Mutating a nanobody against a Solirubrobacter anti-sigma factor antagonist

The target is an anti-sigma factor antagonist from Solirubrobacter, or possibly one domain of it: MAAIERFSTASRRIGETTHIEVHGELDCSTVPWLEGRMDAVLHDGHGPVVLDLSDLRFMDVSGLRLAVRLKARAQLHGVDLSLMEGPAPVERVFELTGMRPYVPRTARR

The binder starts as this nanobody, numbered sequentially along the chain like the target: QVQLVESGGGLVQAGGSLRLSCAASGSSGRFIEMGWYRQAPGKQRELVAAILGGLPPEYADSVKGRFTLSRDNAKNTVYLQMNSLKPEDTAVYYCNVFSSNAYWGQGTQVTVSS

A model of the two together, with the target as the first chain:
């Protein structure tokens, strides 16, 4: 199996929407990387942005805090940011913390 | 409609203290996150401190140990106690609250003179 970084992102443009796919583990050590990437995307973005959590292996509460902050920052920049649903371990973080009604995610696929 | 009332900013000498307050009203629900951001001239708005749900407060590295965020749930009010202020803390401080949308205050100036 090829070595996989703890965290990476991939960017794709689909129509006017920018998709940011997130891979690996999102925790206190990797959150700053995603935050920096998203700050750049929100600052220079050209239309709606999707943060795609579907390929994450793991997320803790640090990732949840970032998701809330990113929604706030997107509004500040006038950018429509939506989050795509992650796998069960990631979605469990939203469920166990009681945050599901406050941070809507769109279904995968 | 959500209304935010910010207070407590001003001019202070380096080493001094200020306490910011932000009261949120106009929503029937609870705000899941409350906190403060700041923006210095020519810089992007950055997180200073925030409380999400029942989790411990989160602080920017530059203010840890000097600033303390607290929340009064009965009043929907968040407070930022800023001690040991430095000239680099000079900025406009913005209250931020979140329920399903983010809401921003108008900002209060904090100026720290040497």
């Amino acid at each position: 199996m090829a070595a996989i970084e703890r965290f990476s992102t991939a960017s794709r443009r689909i129509g006017e929407t920018t998709h940011i796919e997130v891979h690996g583990e999102l925790d206190c050590s990797t959150v700053p990387w995603l935050e920096g990437r998203m700050d750049a995307v929100l600052h220079d973005g050209h239309g709606p942005v999707v943060l795609d959590l579907s390929d994450l292996r793991f997320m803790d509460v640090s990732g949840l805090r970032l998701a809330v902050r990113l929604k706030a920052r997107a509004q500040l920049h006038g950018v429509d940011l939506s989050l795509m649903e992650g796998p069960a371990p990631v979605e469990r973080v939203f469920e166990l913390t009681g945050m599901r009604p406050y941070v809507p995610r769109t279904a995968r696929r | 409609q959500v209304q935010l009332v910010e207070s407590g900013g001003g001019l202070v000498q380096a080493g001094g203290s200020l306490r910011l307050s932000c009261a949120a009203s106009g929503s029937s629900g609870r705000f899941i996150e409350m906190g403060w951001y700041r923006q210095a001239p020519g810089k992007q708005r950055e997180l200073v401190a925030a409380i999400l749900g029942g989790l411990p407060p989160e602080y920017a590295d530059s203010v840890k140990g000097r600033f303390t965020l607290s929340r009064d749930n009965a009043k929907n009010t968040v407070y930022l106690q800023m001690n040991s202020l430095k000239p680099e803390d000079t900025a406009v401080y913005y209250c931020n609250v979140f329920s399903s949308n983010a809401y921003w205050g108008q900002g209060t100036q904090v100026t720290v003179s040497s």

All structures and outcomes here are computed predictions, and none has been tested by experiment.

The first mutant changes two residues in the binder's CDR1 loop, Ile32 to Val and Glu33 to Tyr. Ile32 rests against the target's Met99 and Tyr102, and Glu33 against its Val68. Together the mutations are predicted to stabilize the complex. Both positions keep their partners, and the binder's Ala102 gains side-chain contact with the target's Gln75. An aromatic ring plausibly suits nonpolar Val68 better than a carboxylate does, though neither mutation is tested alone. This mutant becomes the parent sequence, on which further mutations are built.

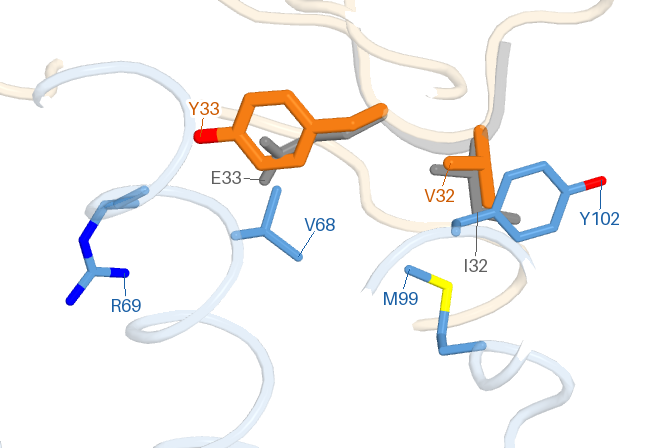
Ile32 to Val and Glu33 to Tyr near Val68, Met99 and Tyr102, with old side chains gray, new ones orange and target residues blue. Throughout, dashed lines are the polar contacts of just the one model drawn; some don't hold up in repeat predictions, and the text doesn't count them.

In CDR2, Glu58 to Asp shortens a side chain that lies against the target's Arg65 and forms a salt bridge with its Arg69. Predicted stability is essentially unchanged. Asp keeps both interactions, suggesting that either acid can reach these arginines. The parent sequence retains Glu58.

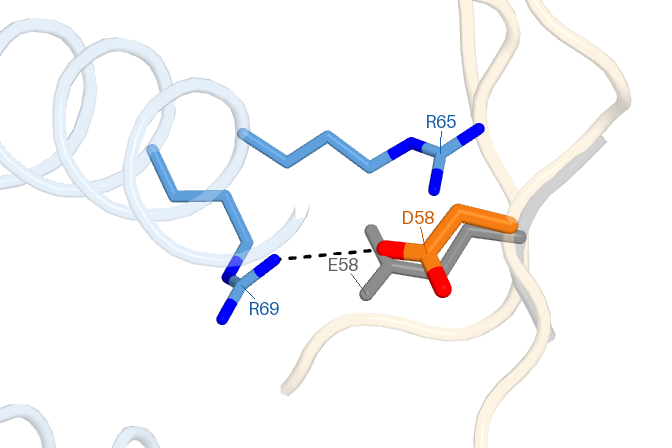
Glu58 to Asp beside the target's Arg65 and Arg69.

Val32 to Phe enlarges the CDR1 residue touching the target's Met99 and Tyr102. This mutation is predicted to destabilize the complex. The ring keeps both neighbors and also reaches the target's Val103, so lost contacts do not explain the result. Phe may simply be too bulky here, and Val32 stays.

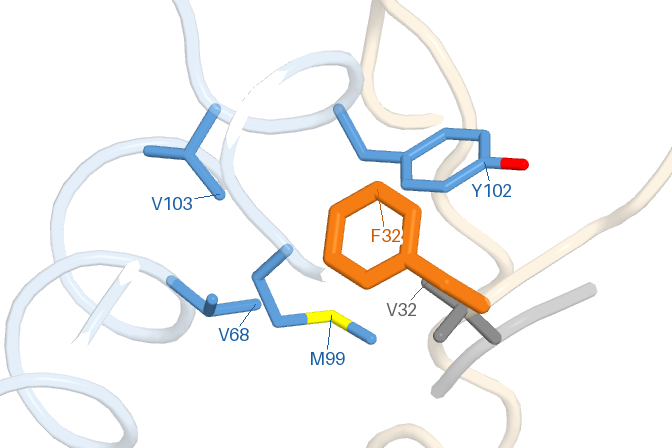
Val32 to Phe among the target's Val68, Met99, Tyr102 and Val103.

Leu55 in CDR2 leans on the target's Arg65. Changing Leu55 to Ala is predicted to destabilize the complex. Ala hardly reaches the arginine, and although the binder's Tyr37 picks up the target's Arg69, contacts from Leu52 to the target's Val68 and from Ala102 to its Gln75 disappear. Leucine probably helps seat the loop by covering the nonpolar stem of Arg65, and it is kept.

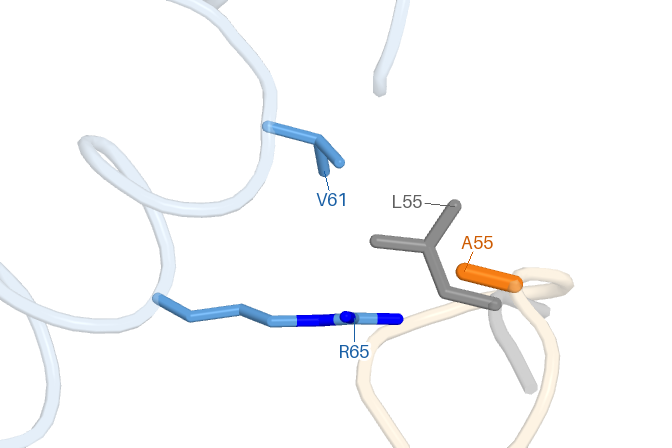
Leu55 to Ala near the target's Val61 and Arg65.

Glu58 to Arg reverses the charge of the binder residue facing the target's Arg65 and Arg69. The mutation is predicted to destabilize the complex severely, and the model finds no reliable placement for the mutant. The likely cause is that a salt bridge gives way to repulsion among three arginines. Glu58 remains.

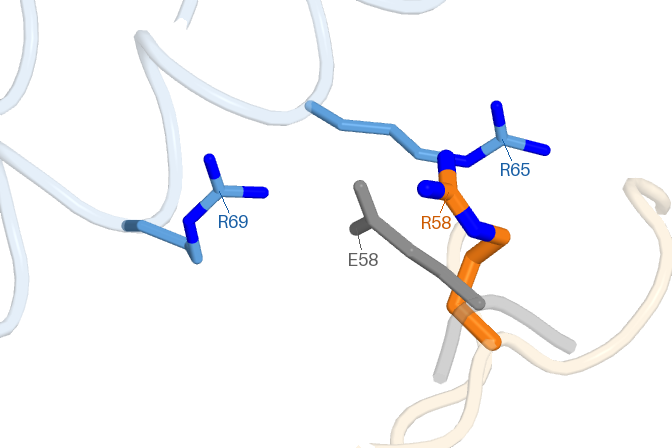
Glu58 to Arg with the target's Arg65 and Arg69.

In CDR3, Ser100 to Arg replaces a residue that has no consistent contact with the target. The longer side chain is predicted to stabilize the complex. It hydrogen-bonds to the backbone of the target's Pro101, apparently bridging a gap that serine cannot span. Arg100 joins the parent sequence.

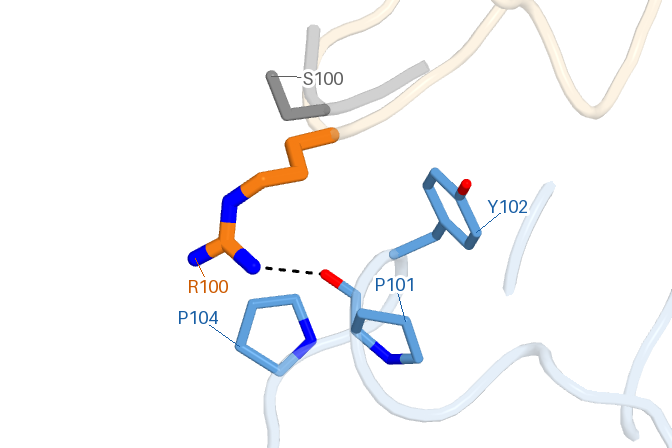
Ser100 to Arg near the target's Pro101, Tyr102 and Pro104.

The next mutant combines Ala50 to Trp in CDR2 with Arg100 to Phe. Ala50 only grazes the target's Arg65, while Arg100 makes the hydrogen bond to its Pro101. The pair is predicted to destabilize the complex greatly. Trp50 meets the target's Arg65, Val68 and Arg69, and Phe100 lies against its Pro101 and Tyr102 without the hydrogen bond. Crowding by Trp, the missing bond or both could be responsible. Neither mutation is carried forward.

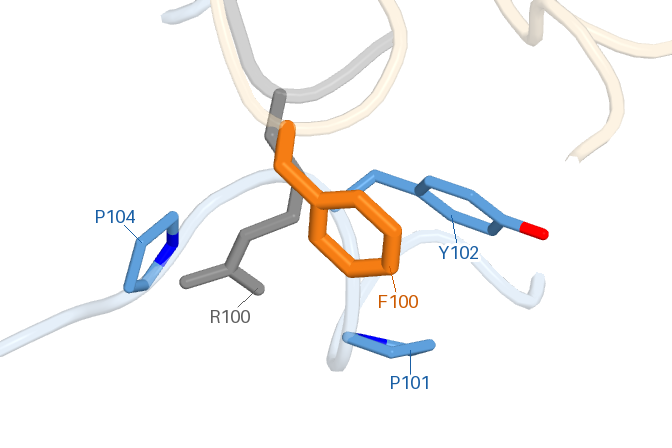
Arg100 to Phe near the target's Pro101, Tyr102 and Pro104.

Pro57 to Asp alters a CDR2 residue that just brushes the target's Arg65. This mutation is predicted to destabilize the complex strongly. Asp makes no lasting contact with the target, so contacts say little about why. Proline's rigid ring may hold the loop in shape for its neighbors, and the parent sequence keeps it.

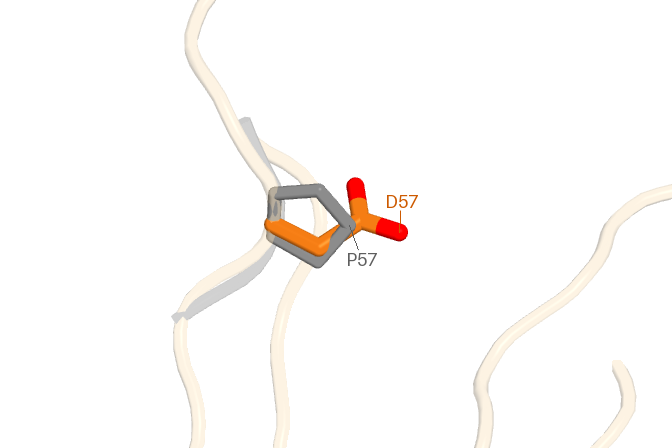
Pro57 to Asp, with no target residue near enough to be drawn.

Leu52 to Ile and Leu55 to Ile change two CDR2 residues together. Leu52 nestles among the target's Leu64, Arg65, Val68 and Met99, and Leu55 covers Arg65. This mutant is predicted to destabilize the complex. Ile52 loses Leu64 and Val68, while Ile55 trades Arg65 for the target's Val61 and Thr97. Isoleucine branches closer to the backbone, which may spoil the fit at either position. Both leucines stay.

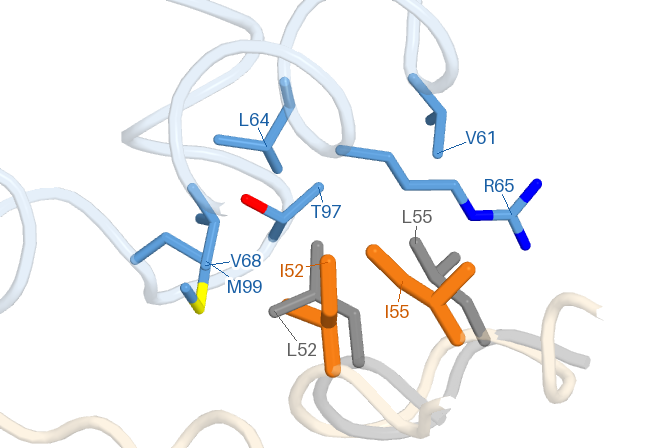
Leu52 to Ile and Leu55 to Ile among the target's Val61, Leu64, Arg65, Val68, Thr97 and Met99.

Phe98 in CDR3 sits against the target's Val68, Lys71 and Tyr102. Mutating Phe98 to Gln is predicted to stabilize the complex. Gln still touches Lys71 and hydrogen-bonds to the backbone of Val68. The backbones of the binder's Ser99 and Arg100 now bond to Lys71 too, although its Ala102 loses the target's Ala72. The slimmer, polar side chain seems to let the loop settle into a hydrogen-bond network. Gln98 enters the parent sequence.

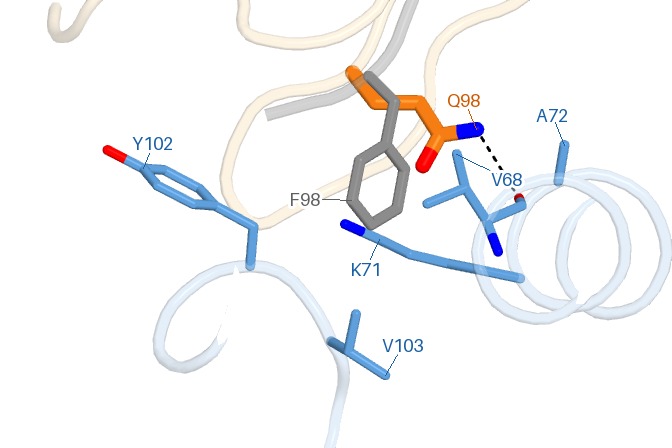
Phe98 to Gln beside the target's Val68, Lys71, Ala72 and Tyr102.

Pro56 to Gly removes the ring from a CDR2 residue whose backbone hydrogen-bonds to the target's Arg65. The mutation is predicted to leave stability about where it was. Gly makes the same bond, as one might expect when the side chain takes no part in it. Pro56 is retained.

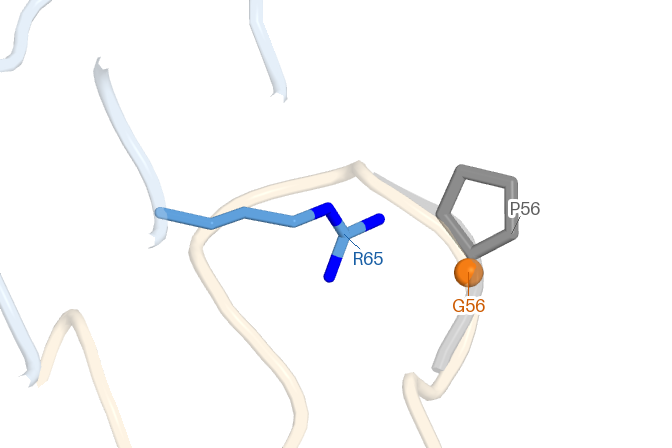
Pro56 to Gly next to the target's Arg65.

At the base of CDR3, Asn96 to Met lengthens a residue that scarcely reaches the target's Ala72. The change is predicted to destabilize the complex. Met96 and the binder's Ala102 both gain contact with Ala72, but Gln98 and Ser99 let go of the target's Lys71, and Ala102 leaves its Gln75. The larger side chain may nudge the loop out of position, so Asn96 stays.

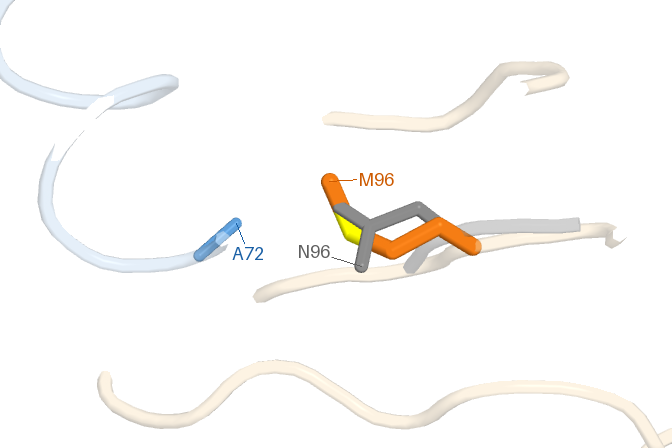
Asn96 to Met facing the target's Ala72.

Another mutant pairs Leu52 to Ile with Ser99 to Ala. Leu52 contacts the target's Leu64, Arg65, Val68 and Met99, and the backbone of Ser99 bonds to its Lys71. These mutations are predicted to destabilize the complex by a wide margin. Ile52 again misses Leu64, and the binder's Gln98 slips off Lys71, but Ala99 keeps the backbone bond. Such modest changes do not fully explain the drop, and the two mutations' effects cannot be separated. Both are discarded.

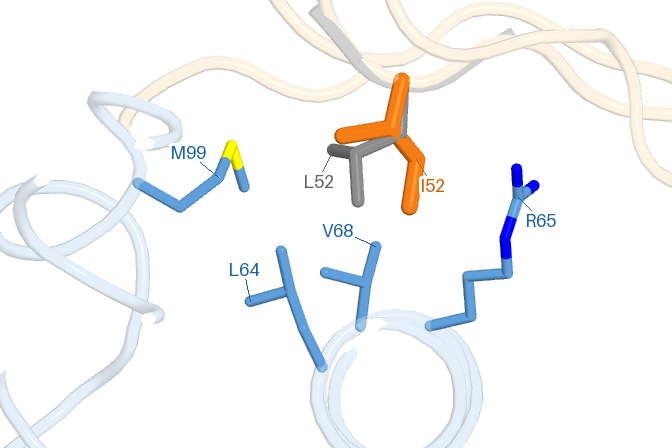
Leu52 to Ile among the target's Leu64, Arg65, Val68 and Met99.

Tyr33 to Arg and Glu58 to Gln come next. Tyr33 covers the target's Val68, and in the current parent sequence Glu58 forms salt bridges with both its Arg65 and Arg69. The combination is predicted to destabilize the complex. Arg33 moves from Val68 to Arg69, and Gln58 offers Arg69 a hydrogen bond in place of the salt bridges. The binder's Leu47 loses Arg69, and its Gln98 and Ser99 lose the target's Lys71. Both mutations make the binder more positive opposite arginines, a plausible cost, and neither is kept.

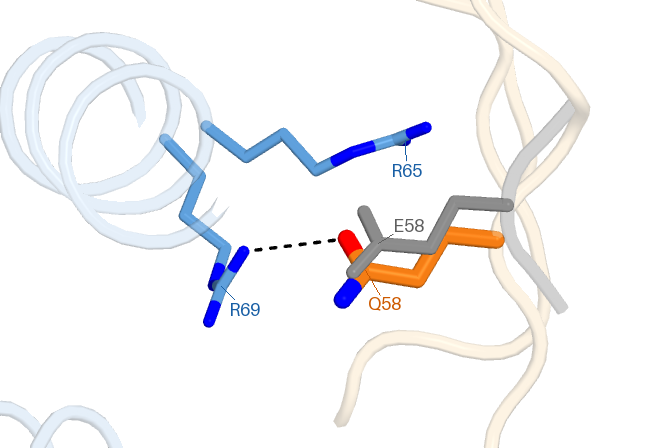
Glu58 to Gln beside the target's Arg65 and Arg69.

Tyr33 to Phe removes a hydroxyl from the binder's ring on the target's Val68, while Leu55 to Asp puts an acid where leucine meets its Arg65. The mutant is predicted to destabilize the complex sharply, and no dependable binding arrangement emerges. Given the earlier Ala55 result, losing leucine's nonpolar surface is a reasonable suspect, but the missing hydroxyl could also matter. The parent sequence stands.

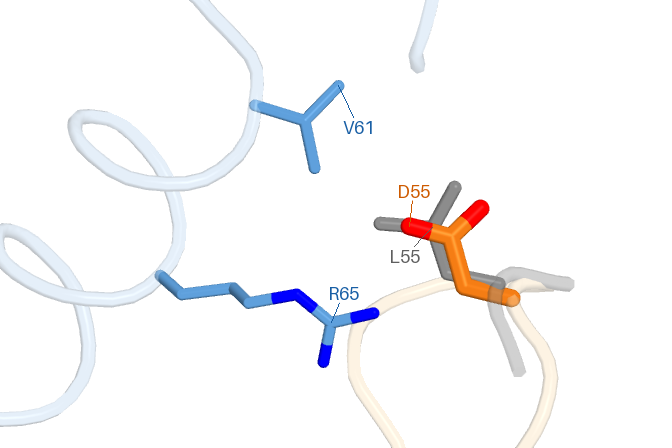
Leu55 to Asp near the target's Val61 and Arg65, with the mutant laid onto the parent's pose.

Arg100 to Trp replaces a CDR3 residue that now hydrogen-bonds to the target's Lys71 and Pro101 and touches its Tyr102. The prediction shows little change in stability. Trp instead lies against the target's Lys71, Leu83, Val103 and Pro104, while the binder's Gln98 and Ser99 lose Lys71. New nonpolar contact appears to offset the lost hydrogen bonds, which hints that Trp50 was the larger problem in the earlier Phe100 mutant. Arg100 stays.

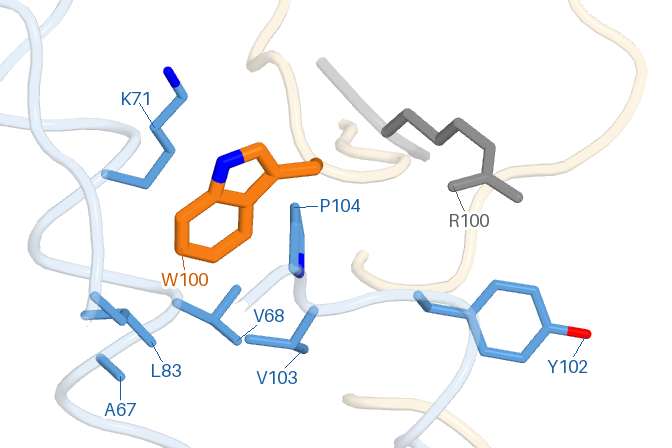
Arg100 to Trp among the target's Lys71, Leu83, Tyr102, Val103 and Pro104.

Ala102 to Val adds two methyl groups to a CDR3 residue touching the target's Gln75. This mutation is predicted to stabilize the complex. Val contacts the target's Lys71 and Ala72 as well as Gln75, probably filling spare room along the helix. That seems to outweigh the loss of Gln98's contact with Lys71 and of a hydrogen bond from the binder's Trp104 to the Ala72 backbone. Val102 is carried forward.

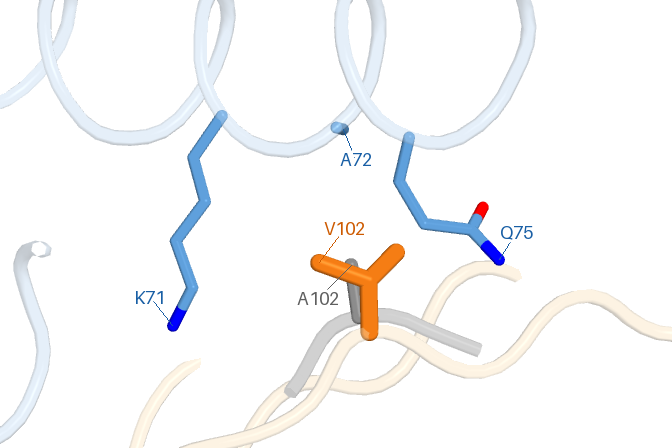
Ala102 to Val against the target's Lys71, Ala72 and Gln75.

The best design carries Ile32 to Val, Glu33 to Tyr, Phe98 to Gln, Ser100 to Arg and Ala102 to Val. Together they are predicted to stabilize the complex greatly relative to the start, with a confidently modelled interface: QVQLVESGGGLVQAGGSLRLSCAASGSSGRFVYMGWYRQAPGKQRELVAAILGGLPPEYADSVKGRFTLSRDNAKNTVYLQMNSLKPEDTAVYYCNVQSRNVYWGQGTQVTVSS

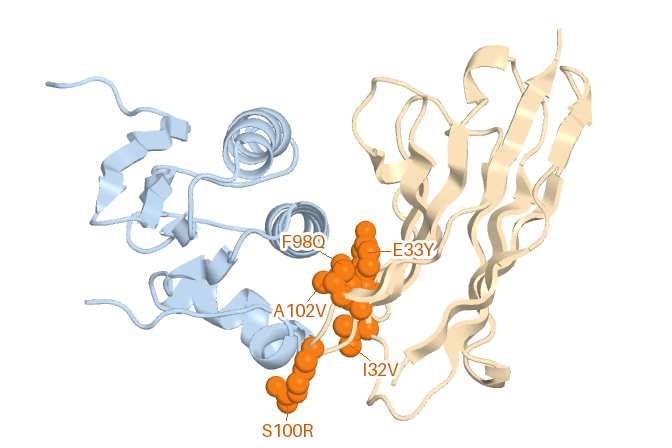
The whole final complex, with the target pale blue, the binder pale orange and side chains that differ from the start as orange spheres.

The predictions favor a binder that follows the target's helix from Leu64 to Leu76 and reaches its Met99, Pro101 and Tyr102. Around the target's Arg65, Val68 and Arg69, they favor an acid at binder position 58, leucines at 52 and 55, proline at 57 and, as a pair, Val32 and Tyr33. In CDR3 they favor Gln98 to bond with the target's backbone, a far-reaching Arg or Trp at 100, and a compact Val102 against the helix. The framework residues Gln44, Arg45, Leu47 and Trp104 also contact the target in the model, but are never varied.

The predictions argue against a positive charge at binder position 58, Phe at 32, Met at 96, Ala at 55 and Asp at 57. Mutants containing Ile52 or Trp50 also fare worse, though always alongside a second mutation. Extra contacts alone are a poor guide, since several bulkier mutants touch more of the target yet are predicted to form less stable complexes.